# Editing a minibinder against a beta-xylanase

The target is a beta-xylanase from Alphaproteobacteria, a kind of enzyme that breaks down the plant polysaccharide xylan. The site is built mostly from loops and helices, with several tryptophans set among charged and polar residues.

Target sequence: MNRRQLLAALPGAAMTALPLVAEAQTVERTLKGLASAKGLLYGAAVANWQSDRDALLRRTFSRQCAAVVPEWEMKWGIIEGTRGQRNYSAPDRIVSFASSHRLAVRGHPAIWHRNLPRWVDGALKTEGETVIVEHIRDLLTHYKGKITSWDIVNEAIEPKDGQPDSLRNSVFLRHLGPDYIARCFEIAAQADPGIQAFYNEYGLYHNDAPDTARRAAVLKLLAKLKSQGAPIYGLGIQGHLTVGRPFNPSTFASFLREVAALGLKIMITELDIDDRRLTQTISERDRLVAEMATQFLTVALDERAVEGLLTWGLSDKYSWLNSTTNQTRTDGTMNRCLPYDEKFDRKPFWFALADAFNRAPRR

Starting binder, 80 residues: MKRFTKEELLFLLKALLKDEGLSEISRNKEVKSLFTAWKNEIDDDDDDDDDDDDDDDDFEFFEFMNYVYEQIYEFLEKLL

Modelled complex:
């Protein structure tokens, strides 16, 4: 009896059971799987210097994520250091990495007051909005059909600058006036009408004076953008949390509801949880980080307007919170701010994310 | 935008290769000197000069290292 004849003689129940057993053995709880079961996106930030060197990071993205966001590579200063000479090689490598791992890409950021080419200030003064029209159009046209979720305007609110409506006193405000934000969204929709265009902002989540002021200012900005007919899709909430800063669930839930009431969607775009204030053991620090993640995500994912969540990296080893002398922990240990540790072992934060996705309402 | 010399790029490449997570490189005196030169060239639109936020300085150094990495990548790609 040959192998084919032997297989044909097996009971039909045994033949139908093999795929079920294999399916059960291959069904691993993954963050992207738990998120997608609820209609939610999960992804993370990456930079070329990380993915180029680390095969384990690349495999972890493939297993756990449905999306990436470039940590740095799409910033204006990297793309167009000399006016008219655009170099997309760095962000194109992020898009290629994503394509090869079946990851969506979030574009980030189009208009941001930092990492500006030196020539931008002078060009805005002499040519006005032509400068932002050319940048937004070229960027979005280059990625048309490849990137459908974009941070069009990033961090345009700064209450301490003392400007009307708490607008950041940027070169954009100074040369273009307060309606420039709405114009950015209009220009983006003209360049690629198929995108989901976000306003992205930090400082929206703690129950203290700075975040209270920024939440109020952002709600005012979003209402104004809607009244102007700006084609804004949603709010990006960065989610750079700090253990030891207060969090009030009902205050944050109310903020999310007010954003949703404007007809806007919400993305958590840059989640990490800074543990630098903690002096406890690593085990207790990890518990406290996971506790804050649970408190924040329970509220965030209960809001139906929230469509997804990205962490600002996967592993502590590559976090911006561990890459500088001024922001590193003084006790010589890593900031344990991300779902994976430096060895890509799952921390309590990873399980808090998994549990939050599992509990989330379906979209 | 500052273009680094071949000698500067080779130095920065060696520093990057020794520092897997970029956790030590910001303490290197020569790296800080190159960062300062780069920072003086980049036009940061936040003109509030007396707003010396430590988070902002760390952010700019991380930007510098990413900019340097892409310049090194271009340099190495031309050699291949």

Nothing here comes from an experiment: both structures and binding outcomes are computational predictions. Each round edits the working design, meaning the best binder so far.

## Round 1: D43N, F59K, F62E and Y73V

Q: On binder helix 4, Phe59 rests against target Trp72, Trp112 and Arg114, while Phe62 meets target Trp49, Glu71, Trp72, Trp320 and Ser323. Binder Asp43 and Tyr73 touch target Arg118 and Arg93, respectively. Do these edits strengthen, weaken or preserve binding?

A: They weaken it, by this prediction, and the starting design stays. No reliable pose emerges. Placing charges against tryptophan rings is a plausible cause, though no edit is isolated.

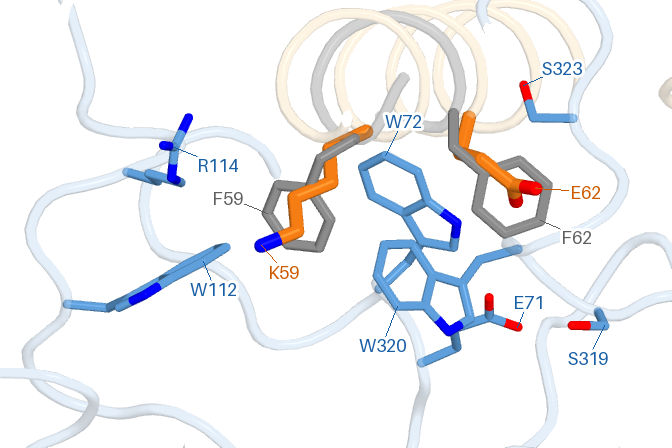
F62E and F59K near target Trp72, Trp112 and Trp320, with old side chains gray, new ones orange and target residues blue. Dashes in these pictures mark polar contacts in a single prediction; the text goes by what most predictions agree on, which may be fewer bonds.

## Round 2: S23M, D58A, E63M and Y73V

Q: Binder Ser23, in helix 2, grazes target Asn322 and Ser323. On helix 4, Asp58 hydrogen-bonds to the target backbone at Asn326 and Gln327, Glu63 meets target Trp72 and Asn115, and Tyr73 touches target Arg93. Can these edits be regarded as beneficial?

A: Yes, the predicted gain is large, and all four enter the working design. The binder shifts, and its Met23 forms a backbone-to-backbone hydrogen bond with target Asn322. Binder Ala58, Met63 and Val73 touch target Asn326, Asn115 and Arg93, respectively. Shedding two charges from helix 4 may ease its burial, but the credit belongs to the set.

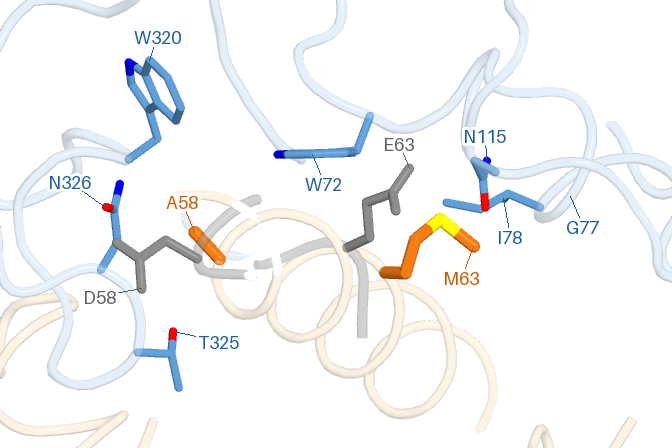
D58A and E63M among target Trp72, Asn115, Trp320 and Asn326.

## Round 3: F62M

Q: Binder Phe62 now lies against target Trp72 and Trp320. What is the expected outcome of methionine here?

A: Binding is likely improved, and the edit is kept. Met62 touches both tryptophans, perhaps fitting them more easily than a rigid ring does. The contacts alone do not explain the gain.

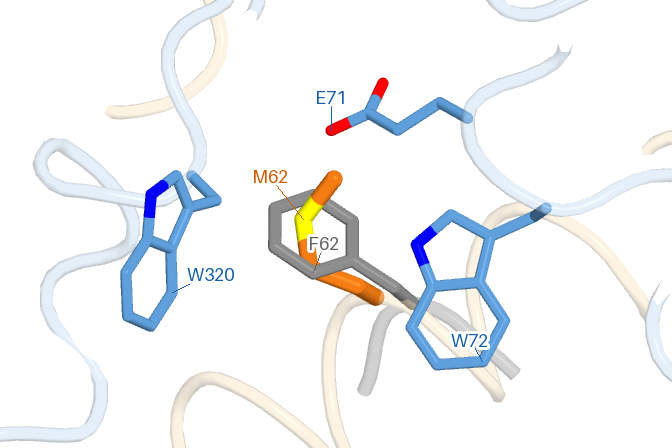
F62M beside target Glu71, Trp72 and Trp320.

## Round 4: L22T and N66A

Q: Binder Leu22, in helix 2, touches target Trp49, Asn322 and Ser323 and pairs its backbone with that of target Lys317. Binder Asn66 leans on target Trp72. Are these edits beneficial, detrimental or neutral?

A: Beneficial, as modelled, and both carry forward. Thr22 keeps the backbone pairing, leaves target Trp49 and adds a hydrogen bond to the backbone of target Tyr318. Ala66 still touches target Trp72. A hydroxyl may suit the loop backbone and a methyl group the ring, though their contributions are not separated.

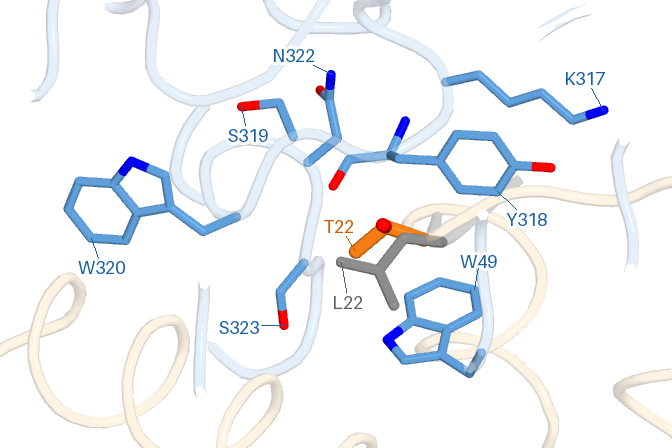
L22T with target Trp49, Lys317, Tyr318, Asn322 and Ser323.

## Round 5: I25L and D57Q

Q: Binder Ile25, in helix 2, contacts target Trp49, and Asp57, in helix 4, contacts target Asn326. Do these edits raise, lower or preserve binding?

A: They preserve predicted binding, so the working design stands. Leu25 still meets target Trp49, and the backbone of Gln57 hydrogen-bonds to target Thr325. This looks like an even exchange of contacts.

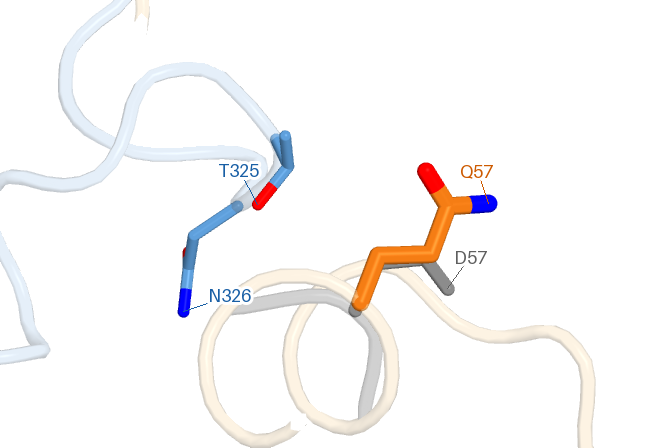
D57Q next to target Thr325 and Asn326.

## Round 6: T22S, E41Q, F59M and F61Q

Q: Binder Thr22 bonds to target Lys317 and Tyr318, and the backbone of binder Glu41 to target Arg118. Binder Phe59 meets target Trp72, Trp112, Arg114 and Trp320, while Phe61 touches target Ser323. Will the target be bound less tightly after these edits?

A: Yes, far less tightly in the prediction, and they are dropped. The binder moves, and Ser22 loses both bonds, only brushing target Thr324. Gln41 loses its bond, Met59 misses target Trp320, and Gln61 bonds to target Thr325. A loosened helix 2 and reduced aromatic packing may both contribute.

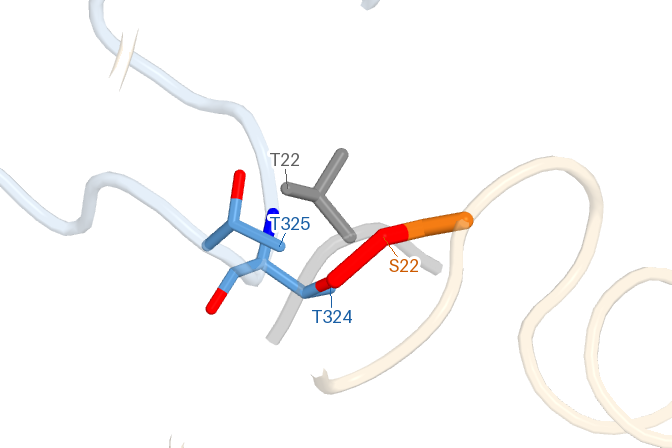
T22S near target Thr324 and Thr325, with the old binder laid onto the new pose.

## Round 7: E20Y and Y69K

Q: Binder Glu20, in a loop, bonds through its backbone to target Arg53. Tyr69, on binder helix 4, nestles against target Asn48, Trp49 and Asp52, hydrogen-bonding to the last. What is the best estimate: stronger, weaker or preserved binding?

A: Much weaker, by this computed estimate, and neither edit is kept. The binder cannot be placed with confidence. Losing the tyrosine's packing and bond is a reasonable suspect, but E20Y may also matter.

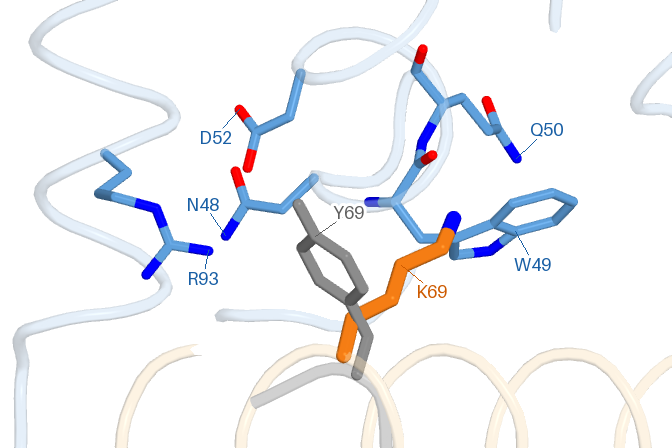
Y69K near target Asn48, Trp49 and Asp52, with the variant laid onto the earlier design's pose.

## Round 8: Y69M

Q: Binder Tyr69 offers a ring and a hydroxyl to the patch around target Trp49 and Asp52. Can methionine be regarded as beneficial here?

A: No, it is predicted to be strongly detrimental, and tyrosine stays. Again there is no dependable pose, which suggests that a flexible hydrophobic chain is not enough for this patch.

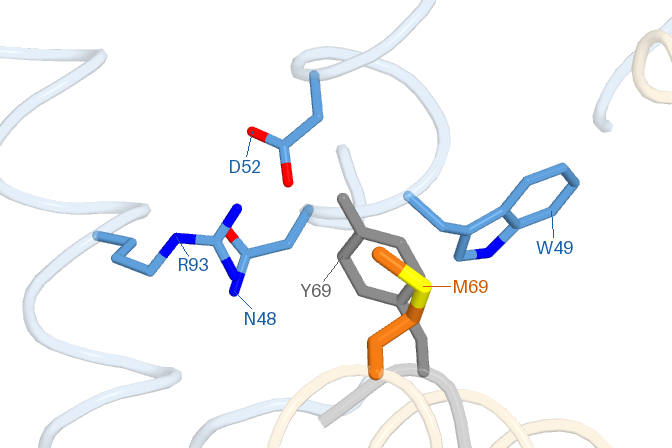
Y69M with target Asn48, Trp49, Asp52 and Arg93.

## Round 9: R27D, A58L, M62L and A66S

Q: Binder Arg27 skims target Gly332, and Ala58 skims target Trp320 and Ser323. Binder Met62 and Ala66 share target Trp72, with Met62 also reaching target Trp320. How should this variant compare with the working design?

A: Binding is expected to be greatly impaired, and the set is discarded. With no trustworthy pose, the cause is open. Branched leucines may crowd the tryptophans, or serine may suit a ring face poorly.

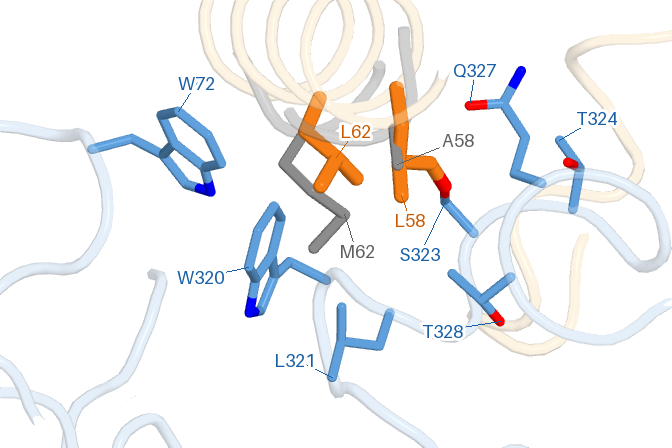
M62L and A58L near target Trp72, Trp320 and Ser323.

## Round 10: M23Y, A58N, F61N and A66F

Q: Binder Met23 pairs backbones with target Asn322 and touches target Thr333 and Met334. Binder Ala58 grazes target Trp320 and Ser323, Phe61 rests on that serine, and Ala66 on target Trp72. Which label fits: beneficial, detrimental or neutral?

A: Detrimental, by a wide predicted margin, so nothing carries forward. Binder Tyr23, Asn58 and Asn61 all make new hydrogen bonds, and Phe66 extends to target Glu73, Ile78 and Ala90. However, the backbone pairing with target Asn322 disappears. That loss or crowding by Phe66 might outweigh the added contacts.

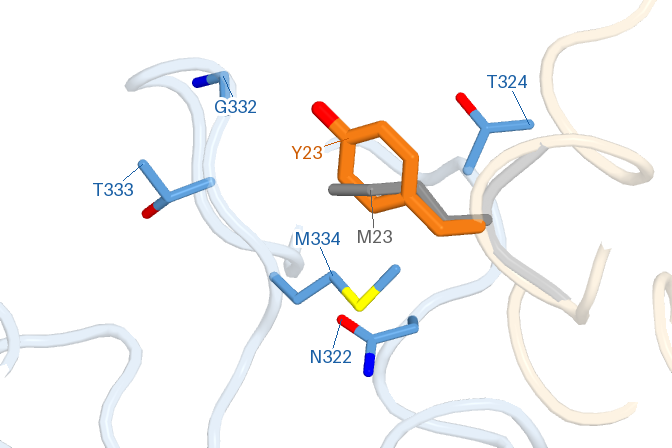
M23Y beside target Asn322, Gly332, Thr333 and Met334.

## Round 11: Y69F

Q: This edit removes only the hydroxyl that binder Tyr69 offers to target Asp52. Does it raise, lower or preserve binding?

A: It lowers predicted binding sharply and is rejected. Phe69 still touches target Asn48, Trp49 and Asp52, but the hydrogen bond is gone, as is a backbone bond from binder Lys18 to target Arg53. The hydroxyl appears crucial, consistent with the results for lysine and methionine.

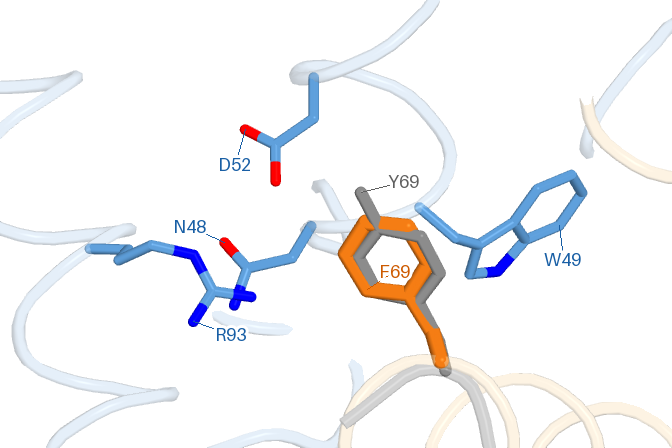
Y69F against target Asn48, Trp49 and Asp52.

## Round 12: R27K and D50E

Q: Binder Arg27, in helix 2, and Asp50, in a loop, just reach target Gly332 and Lys160, respectively. Will binding be less tight after these edits?

A: No, about equally tight as computed, and the working design is unchanged. Lys27 settles on target Thr324, while Glu50 has no lasting contact. Both edits conserve charge at the interface's edge, which may explain the tolerance.

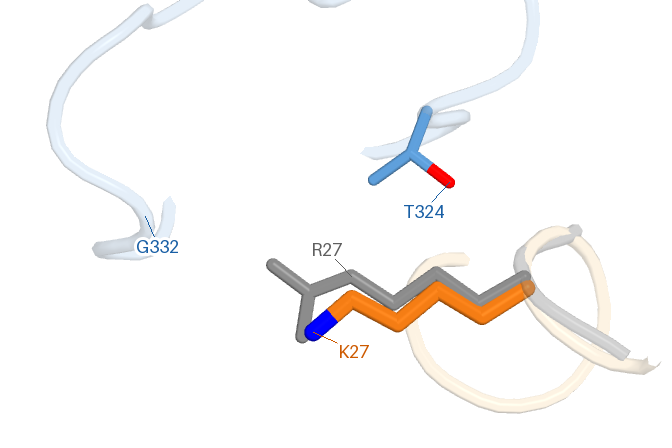
R27K with target Thr324 and Gly332.

## Round 13: E41D

Q: Binder Glu41, in helix 3, holds target Arg118 through a backbone hydrogen bond. Does shortening its side chain strengthen, weaken or preserve binding?

A: Preserves it, by this prediction, and Glu41 stays. Asp41 keeps the bond and adds a salt bridge to the same arginine. The cost of stripping water from the charges may cancel their attraction.

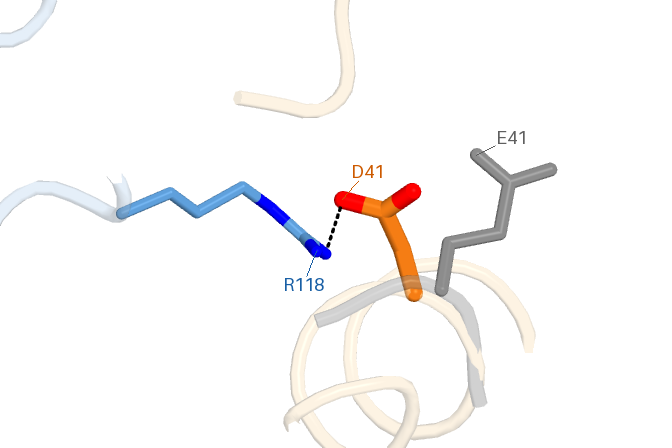
E41D beside target Arg118.

## Round 14: E24D and R27V

Q: On binder helix 2, Glu24 lightly touches target Met334, and Arg27 target Gly332. Can this pair of edits count as beneficial?

A: No, it is modelled as highly detrimental and is set aside. Asp24 meets target Thr324, Val27 finds no stable partner, and the pose moves, taking binder Leu16 off target Trp49. Aspartate and valine both favor helices less than the residues they replace, so a disturbed helix 2 is one possible explanation.

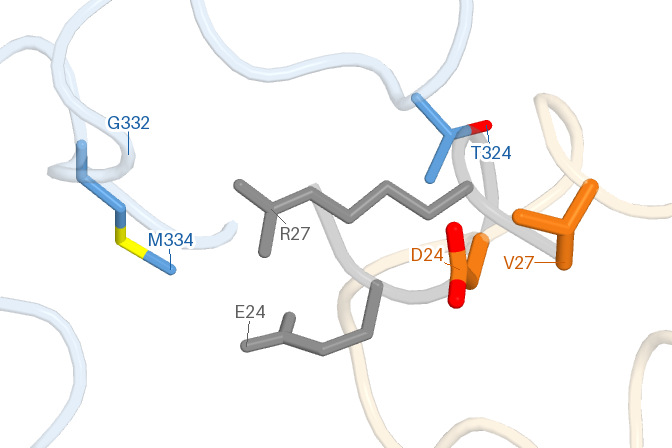
E24D and R27V near target Thr324, Gly332 and Met334.

## Round 15: L16H, D19L, D50E and E70D

Q: Binder Leu16, in helix 1, contacts target Trp49 and Arg53. In binder loops, Asp19 forms a salt bridge with target Lys317, and Asp50 grazes target Lys160. On helix 4, Glu70 bridges to target Arg93 and hydrogen-bonds to target Asn48. What outcome is expected?

A: Predicted binding is impaired, and the working design holds. His16 retains its contacts, but Leu19 loses its salt bridge, and Asp70 loses both polar links. The shorter acid probably cannot reach, though it cannot be blamed alone.

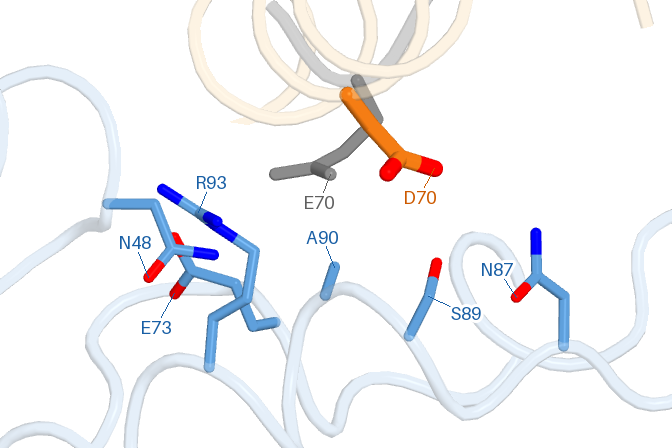
E70D among target Asn48, Asn87, Ala90 and Arg93.

## Round 16: D50E

Q: Binder Asp50 makes only glancing contact with target Lys160. Is lengthening it, with no other edit, beneficial, detrimental or neutral?

A: Neutral in the prediction, and it is not adopted. Glu50 has no persistent target partner. This suggests that the loss in round 15 comes from the other edits.

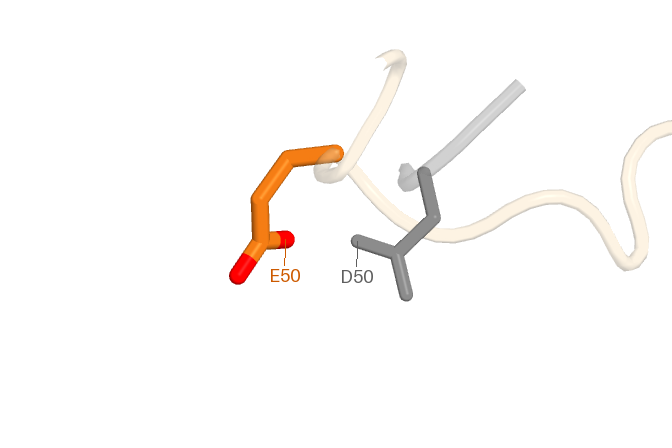
D50E, with the old binder laid onto the new pose and no target residue close enough to draw.

## What this target wants

The best design comes from round 4 and carries L22T, S23M, D58A, F62M, E63M, N66A and Y73V. It is predicted to bind far better than the start, with a confidently modelled interface.

Final sequence: MKRFTKEELLFLLKALLKDEGTMEISRNKEVKSLFTAWKNEIDDDDDDDDDDDDDDDAFEFMMFMAYVYEQIVEFLEKLL

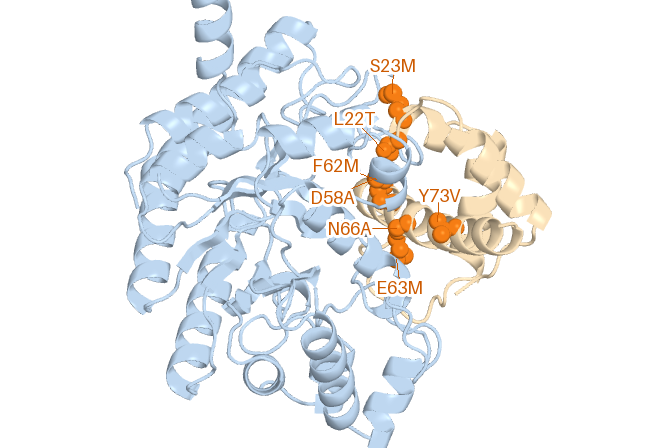
The final complex, with the target pale blue, the binder pale orange and side chains that differ from the start as orange spheres.

The predictions favor a nonpolar face on binder helix 4, with Phe59, Met62, Met63 and Ala66 covering target Trp72 and its neighbors. Among these, only methionine's advantage over phenylalanine at position 62 is shown alone. The clearest requirement is binder Tyr69, with its ring by target Trp49 and its hydroxyl on target Asp52. Evidence from combined edits also supports binder Glu70 reaching target Arg93, and binder Thr22 and Met23 gripping the target backbone at Lys317, Tyr318 and Asn322.

The predictions argue against replacing Tyr69 and, less conclusively, against charges at binder positions 59 and 62, a bulky ring at 66, and poor helix formers at 24 and 27. They favor keeping the central packing and hydrogen bonds intact over simply adding contacts.